Reading a nanobody's fit to a Nitrososphaera ATPase

The nanobody covers a patch of loops, helices and strands on a RecA-superfamily ATPase from Nitrososphaera, a surface that mixes greasy side chains with polar and acidic ones. Every structure and every effect on binding described here comes from computation, not measurement.

Target: MGDSREVPERKMAKGRAPTGISEFDAMLNGGFMKGDCVLVTGAAGTGKTNLALQFLYNGVVKYGENAVYVTFEQMPDQIYRDAKNLGMNLEKLEEENRLKVISTSPDVLVQNQDMISEFSSERAERIVIDSISYFELSRKNSVRDEIYTLIRYLKTKGATSMLLHEAQADTAHGFGSYDHGLSFLADTVVVLKYVEIESAIRRAVAILKMRGSDHEKTLREIRITSKGIEVGGSFEQWEGVLSGAPHKSFALRVSKAFGGI

Starting nanobody: QVQLVESGGGLVQAGGSLRLSCAASGSISSVLTAGWYRQAPGKQRELVAAIDYSGGIAYADSVKGRFTLSRDNAKNTVYLQMNSLKPEDTAVYYCNVFKRRSYWGQGTQVTVSS

Modelled complex:
Amino acid sequence: MGDSREVPERKMAKGRAPTGISEFDAMLNGGFMKGDCVLVTGAAGTGKTNLALQFLYNGVVKYGENAVYVTFEQMPDQIYRDAKNLGMNLEKLEEENRLKVISTSPDVLVQNQDMISEFSSERAERIVIDSISYFELSRKNSVRDEIYTLIRYLKTKGATSMLLHEAQADTAHGFGSYDHGLSFLADTVVVLKYVEIESAIRRAVAILKMRGSDHEKTLREIRITSKGIEVGGSFEQWEGVLSGAPHKSFALRVSKAFGGI
Amino acid sequence: QVQLVESGGGLVQAGGSLRLSCAASGSISSVLTAGWYRQAPGKQRELVAAIDYSGGIAYADSVKGRFTLSRDNAKNTVYLQMNSLKPEDTAVYYCNVFKRRSYWGQGTQVTVSS
């Protein structure tokens, strides 16, 4: 007879799903809320895929979870190679039935959502969708409803999910008009962005929203290294020392880009 | 970019078979998915069968065991073998491939008489 692992109670108890990136988990007050939907938005090259891969990999190797990576963009061999360059052997984890890479289309996913959760005898605890921007290319008139339905599905399965979204530069339509209100649907919103500090282009992360938990309120620098994402210091320390330097806060620029969070 | 031409539709009696073909104007070896959808009058377009990059195939529950999806990358062609056809299989069948976006054929009518 197997022991009761109290699996049915995990959705109700709202534990944490840490990323395994210590400094980022500290920003999240210990990690994402287990079972929640996370929107990760940012421009190309800001580290969305790296964060997502680390989230899944660490879920498996550090926390004993099952994981699924869904991509609408890349073949699995490209994902394996990119992860391996960061020291993450996803192919081995897939051979062990602890992780699955699914290269599919929005149309197939919408009509066959069970493909996400049925990869083994145990359900996936972590799921990444890379990228929900591809829904916009396929289904302009129903995008929000389809993403909402996907979010509801993921939450009823108890997965901690990360939905990647490609941020747009400035547009003639103003900020926020192209996100389809996605930030309101997610439990947590993470923004990855390029910033200019003292004539240098840097990468930054902020947590704009996290339902049910406290979180770091400031913009933090990040670096993308051969070992993955590393979280550095706050930019507010620099602004307080640089009296008279012209700055718009990251939060103000994000509000302008994404419709006034 | 990718043009898709369906063929093989038509009228058939219940219990019969048809083979749909979809010829692509470009390579399909690098697409993420390829497959078939169908739409009956007044209904939403629904997935019939799709094959992904890794060779995994998804079938609608209503066609499992009766329909077989295959592809020939050398000929840039996707096939749907439809056996044991039923009147409820009557629809316009659309070929689809996905590579960064969806590409759709014009559709081919399949009519199954009772």

Each mutant is built on, and compared with, the best design so far, called the incumbent. Swaps are always in the binder, and the residues they touch belong to the target. Numbering is sequential along each chain rather than by antibody convention.

What does p.Tyr53Pro do in CDR2, where the tyrosine rests on the target's Met75 and Pro76? The mutant is a far poorer predicted binder. No reliable pose emerges, perhaps because proline removes the aromatic face and constrains the loop.

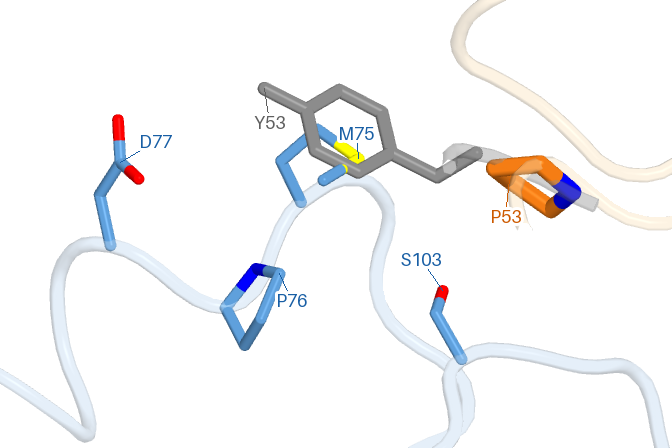
p.Tyr53Pro near Met75 and Pro76, with the old side chain gray, the new one orange and target residues blue. Each close-up shows one of several predicted models, with close polar atoms joined by dashes; the text goes by what most predictions agree on, which may be fewer bonds.

How does p.Thr33Gln fare in CDR1, where threonine contacts Thr104, Ser105 and Val108 and hydrogen-bonds to Ser105? Predicted affinity is much lower. The complex cannot be modelled with confidence; glutamine may be too long for the space.

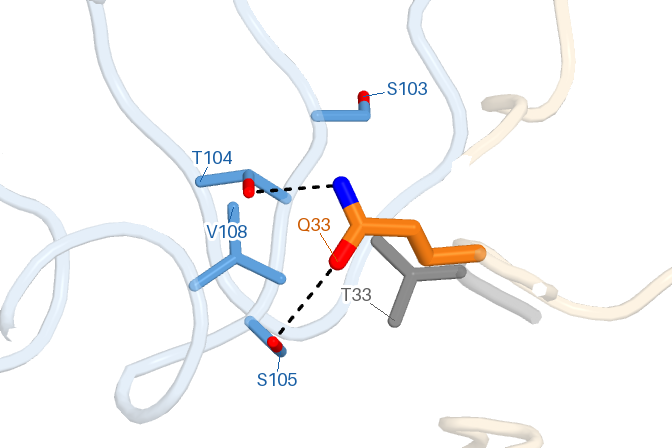
p.Thr33Gln beside the target's Thr104, Ser105 and Val108.

What happens with p.Tyr53Gln, replacing the ring that lies against Met75 and Pro76? The swap is computed to be unfavorable. Glutamine keeps Met75 but loses Pro76, suggesting that a flexible amide covers this nonpolar spot less well.

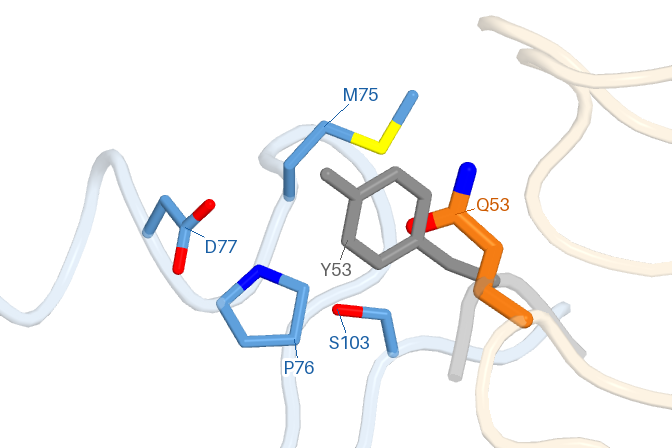
p.Tyr53Gln near the target's Met75 and Pro76.

And p.Tyr53His, at the same contact with Met75 and Pro76? This is a better predicted binder and becomes the incumbent. Histidine retains both partners, so a flat ring seems to suit them, though the contacts do not explain its edge over tyrosine.

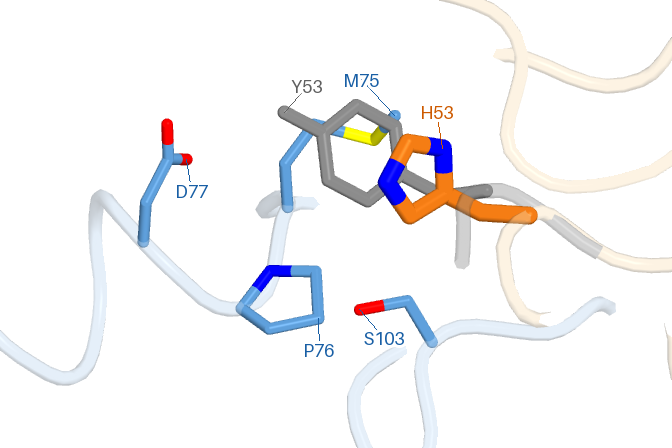
p.Tyr53His near the target's Met75 and Pro76.

What follows from p.Leu32Asp, given that this CDR1 leucine nestles among Phe72, Glu73, Met75, Ser103 and Thr104? The mutant is expected to be a much weaker binder. Its placement is uncertain, and burying a negative charge beside the target's Phe72 and Glu73 is probably costly.

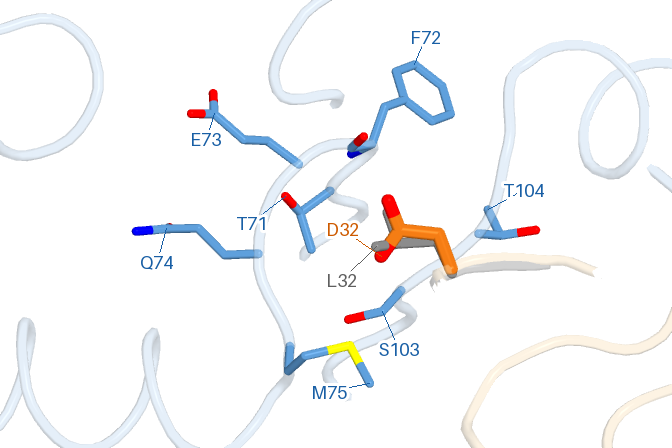
p.Leu32Asp, laid onto the earlier design's pose, among the target's Phe72, Glu73, Met75 and Thr104.

How does p.Ser30Thr affect a CDR1 residue that only grazes Met75? Predicted affinity is essentially unchanged, and the incumbent stays. Threonine is just as peripheral, so its extra methyl probably finds little to touch.

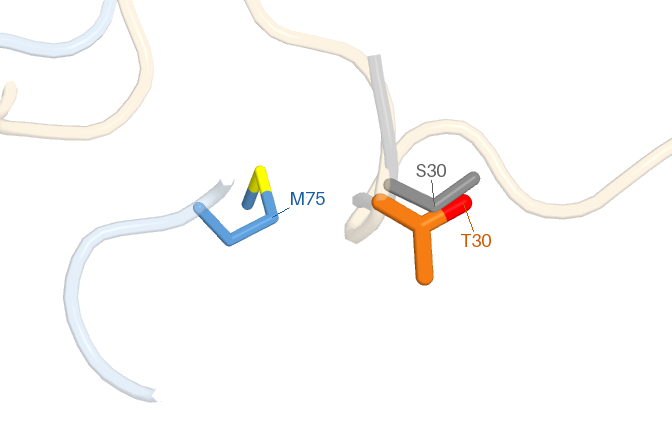
p.Ser30Thr with the target's Met75.

What about p.Phe98Ile in CDR3, where the ring presses on Phe72, Ser105 and Pro106? The swap is computed to be strongly unfavorable. It yields no dependable pose, hinting that a branched hydrophobe cannot stand in for an aromatic face here.

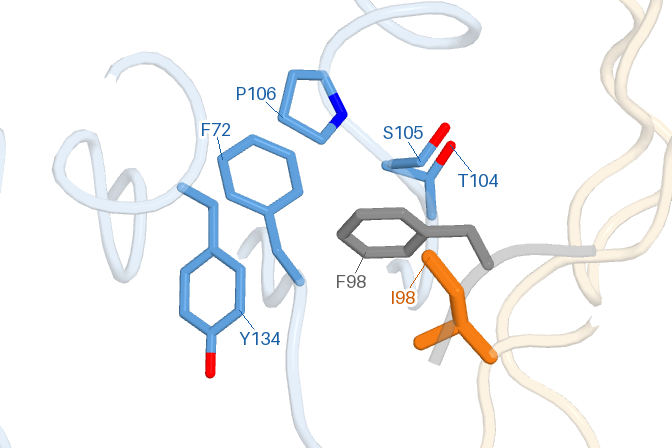
p.Phe98Ile beside the target's Phe72, Ser105 and Pro106.

What comes of pairing p.Leu32Val with p.Ile57Asn, when the leucine spans Phe72, Glu73, Met75, Ser103 and Thr104 and the CDR2 isoleucine brushes Asn112? The pair makes a poorer predicted binder. Binder Val32 reaches only Thr104, while Asn57 forms a backbone hydrogen bond to Asn112. Lost packing is a plausible cause, but the swaps cannot be judged separately.

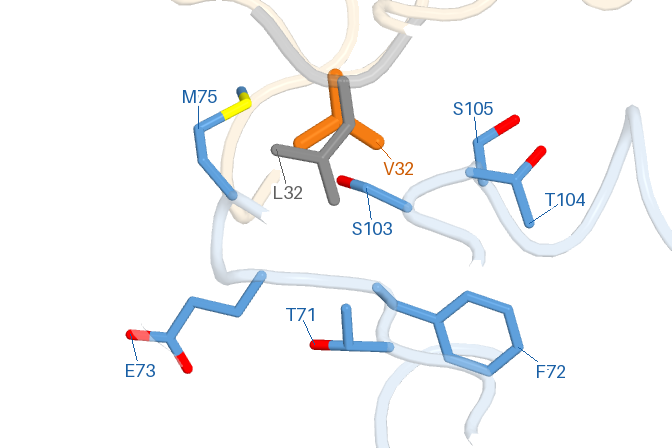
p.Leu32Val among the target's Phe72, Glu73, Met75 and Thr104.

How does p.Leu32Phe play out in that same niche around Phe72, Met75 and Thr104? Predicted affinity is lower. The ring keeps leucine's partners and adds Gln74. Elsewhere, binder Ala58 gains Asn112, Phe98 gains Thr104 and Arg100 hydrogen-bonds to the Glu73 backbone, but Thr33 stops packing against Ser105. The extra bulk may shift the fit, though the contacts alone do not account for the decline.

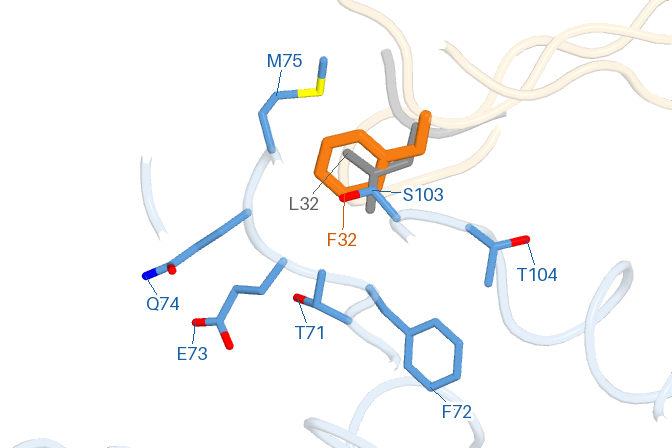
p.Leu32Phe among the target's Phe72, Glu73, Gln74 and Met75.

What does p.Arg100Phe do in CDR3, where arginine lies against Glu73 and forms a salt bridge with it? A weaker binder is expected. Phenylalanine still touches Glu73 but cannot pair with its charge, the likely source of the loss.

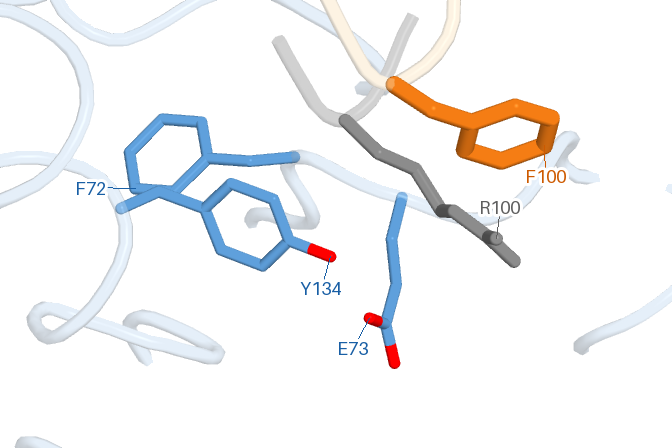
p.Arg100Phe near the target's Phe72, Glu73 and Tyr134.

And p.Ser29Ala, at a CDR1 position that scarcely reaches Met75? The swap is computed to be neutral and is not kept. Alanine is equally remote, so the hydroxyl appears to contribute little.

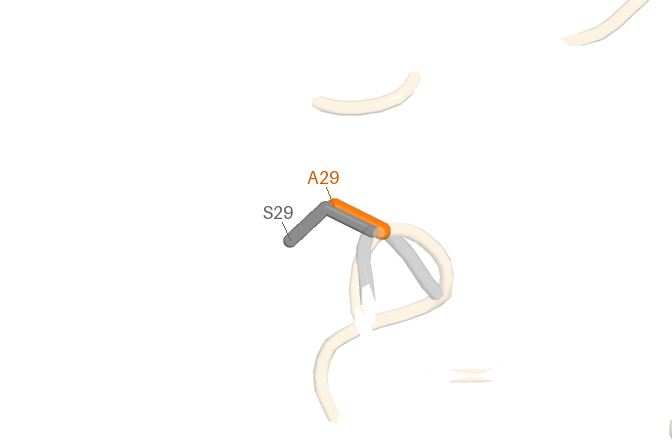
p.Ser29Ala, with no target residue close enough to be drawn.

What is the effect of p.Thr33Ala on the residue that meets Thr104 and Val108 and hydrogen-bonds to Ser105? Predicted affinity is higher, making this the incumbent. Alanine only skims Ser105 and Val108, but binder Asp52 now hydrogen-bonds to Thr104 and leans on Val108, and His53 reaches Ser103. A smaller side chain may let CDR2 settle closer, which would also fit glutamine's result.

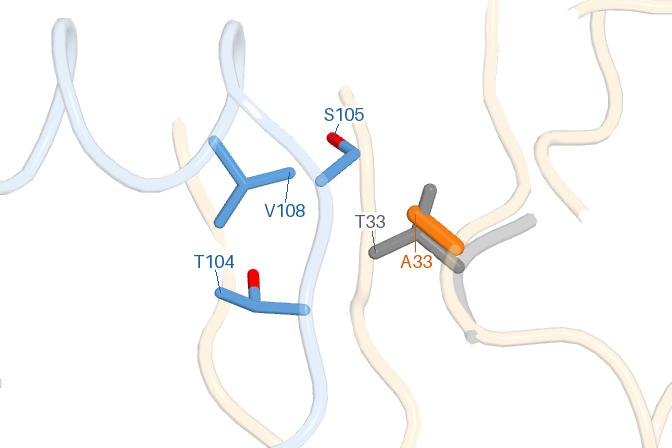
p.Thr33Ala beside the target's Thr104, Ser105 and Val108.

How does p.Ser54His fare in CDR2, where serine hydrogen-bonds to the Ser103 backbone? It gives a poorer predicted binder. Histidine bonds to the backbones of Val101 and Ser103 and lies against Ile102 and Ser103, so the contacts offer no clear explanation.

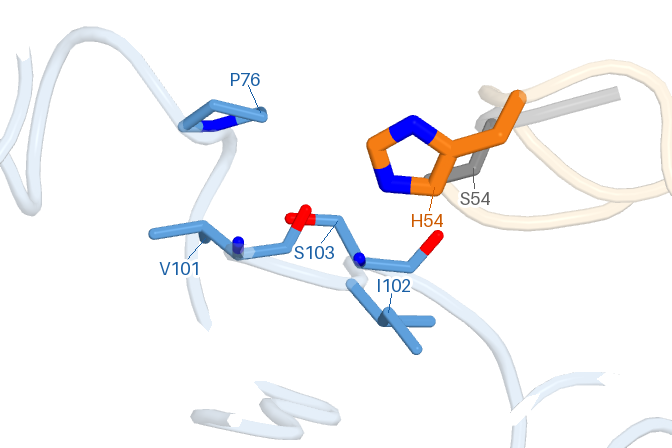
p.Ser54His along the target's Val101, Ile102 and Ser103.

What happens when p.Tyr59Phe joins p.Phe98Tyr, with the CDR2 tyrosine making a backbone hydrogen bond to Gln111 and the phenylalanine touching Phe72, Ser105, Pro106 and Tyr134? The combination is computed to be favorable, and both swaps enter the incumbent. Binder Phe59 keeps the Gln111 bond. Tyr98 retains its packing except against Tyr134 and hydrogen-bonds to the Phe72 backbone, while Leu32 loses Met75. The new bond may help, but neither swap is tested alone.

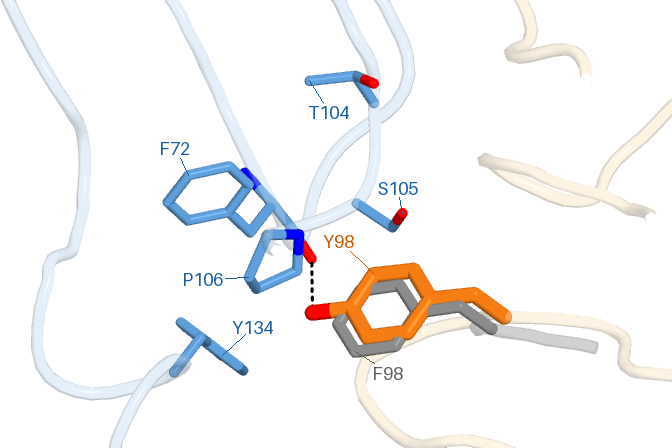
p.Phe98Tyr among the target's Phe72, Ser105, Pro106 and Tyr134.

What does p.Ser30Glu change, where serine makes only glancing contact with Met75? Predicted affinity holds about level, so the incumbent stands. Glutamate remains at the fringe, probably facing solvent, and a new contact between binder Leu47 and Asp107 brings no evident gain.

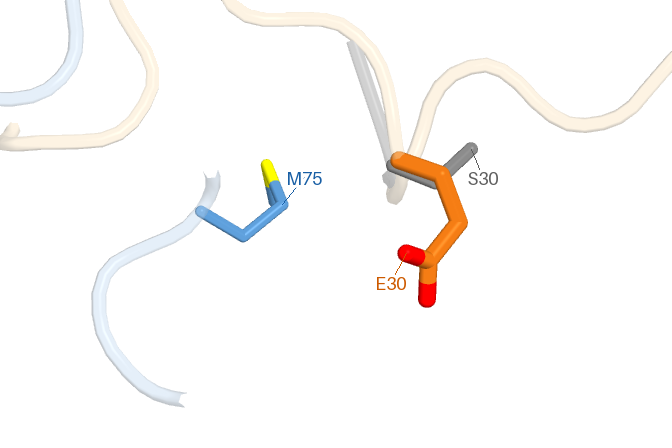
p.Ser30Glu with the target's Met75.

How do p.Leu32Pro and p.Ala33Gln act together, when the leucine sits against Phe72, Glu73, Ser103 and Thr104 and the alanine skims Ser105 and Val108? The mutant is expected to be a far weaker binder. No trustworthy pose is found. Proline may distort CDR1 and glutamine may crowd the target, but their shares cannot be separated.

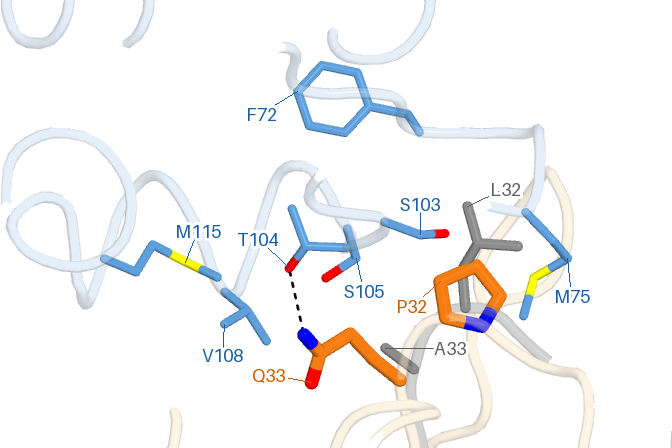
p.Leu32Pro and p.Ala33Gln near the target's Phe72, Thr104, Ser105 and Val108.

What about p.Asp52Gly in CDR2, where aspartate hydrogen-bonds to Thr104 and touches both it and Val108? The computed effect is negligible, and the swap is left out. Glycine makes only faint contact with Ser103, Thr104 and Val108, while binder Ser54 gains a backbone-to-backbone hydrogen bond with Ser103 that may compensate.

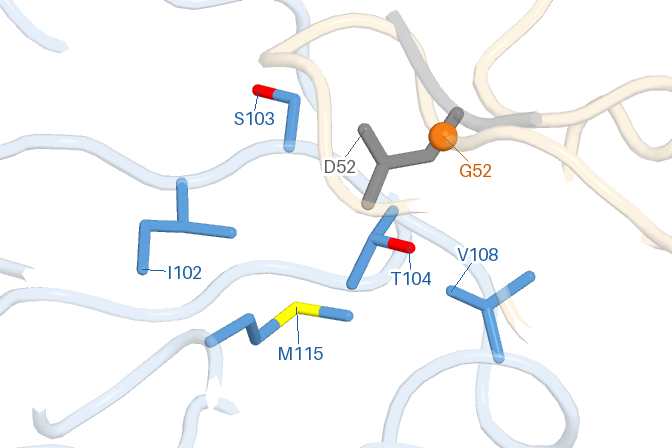
p.Asp52Gly near the target's Ser103, Thr104 and Val108.

The best design overall carries p.Thr33Ala, p.Tyr53His, p.Tyr59Phe and p.Phe98Tyr. It has a confidently modelled interface and is a far better predicted binder than the starting nanobody.

Final nanobody: QVQLVESGGGLVQAGGSLRLSCAASGSISSVLAAGWYRQAPGKQRELVAAIDHSGGIAFADSVKGRFTLSRDNAKNTVYLQMNSLKPEDTAVYYCNVYKRRSYWGQGTQVTVSS

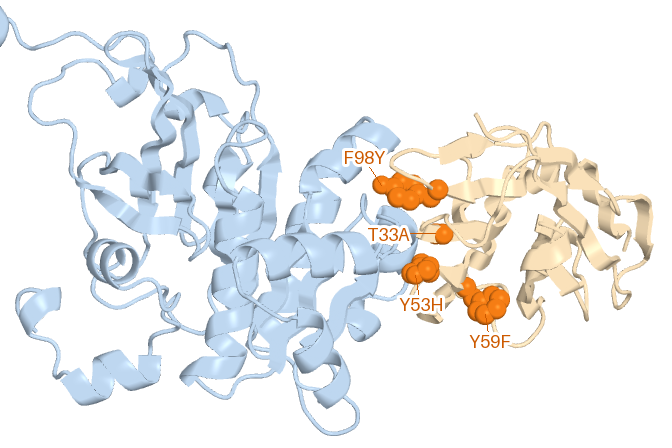
The final complex, with the target pale blue, the binder pale orange and side chains that differ from the start as orange spheres.

So what does this target want from a binder? The predictions favor leucine at binder position 32, against the target's Phe72 and Thr104, and a small residue at 33. They favor flat rings at 53, where histidine covers Met75 and Pro76, and at 98, where tyrosine, introduced alongside Phe59, meets Phe72, Ser105 and Pro106. Arginine is preferred over phenylalanine at 100, beside Glu73, and serine over histidine at 54. Binder Tyr37, Leu47 and residues 57 to 59 also engage the target's Asp107, Val108, Gln111 and Asn112, though none is varied alone. Positions 29, 30 and 52 tolerate the swaps tried.

The predictions argue against charge or extra bulk at 32, a long side chain at 33, and giving up the ring at 53 or 98. Added contacts alone do not ensure higher predicted affinity.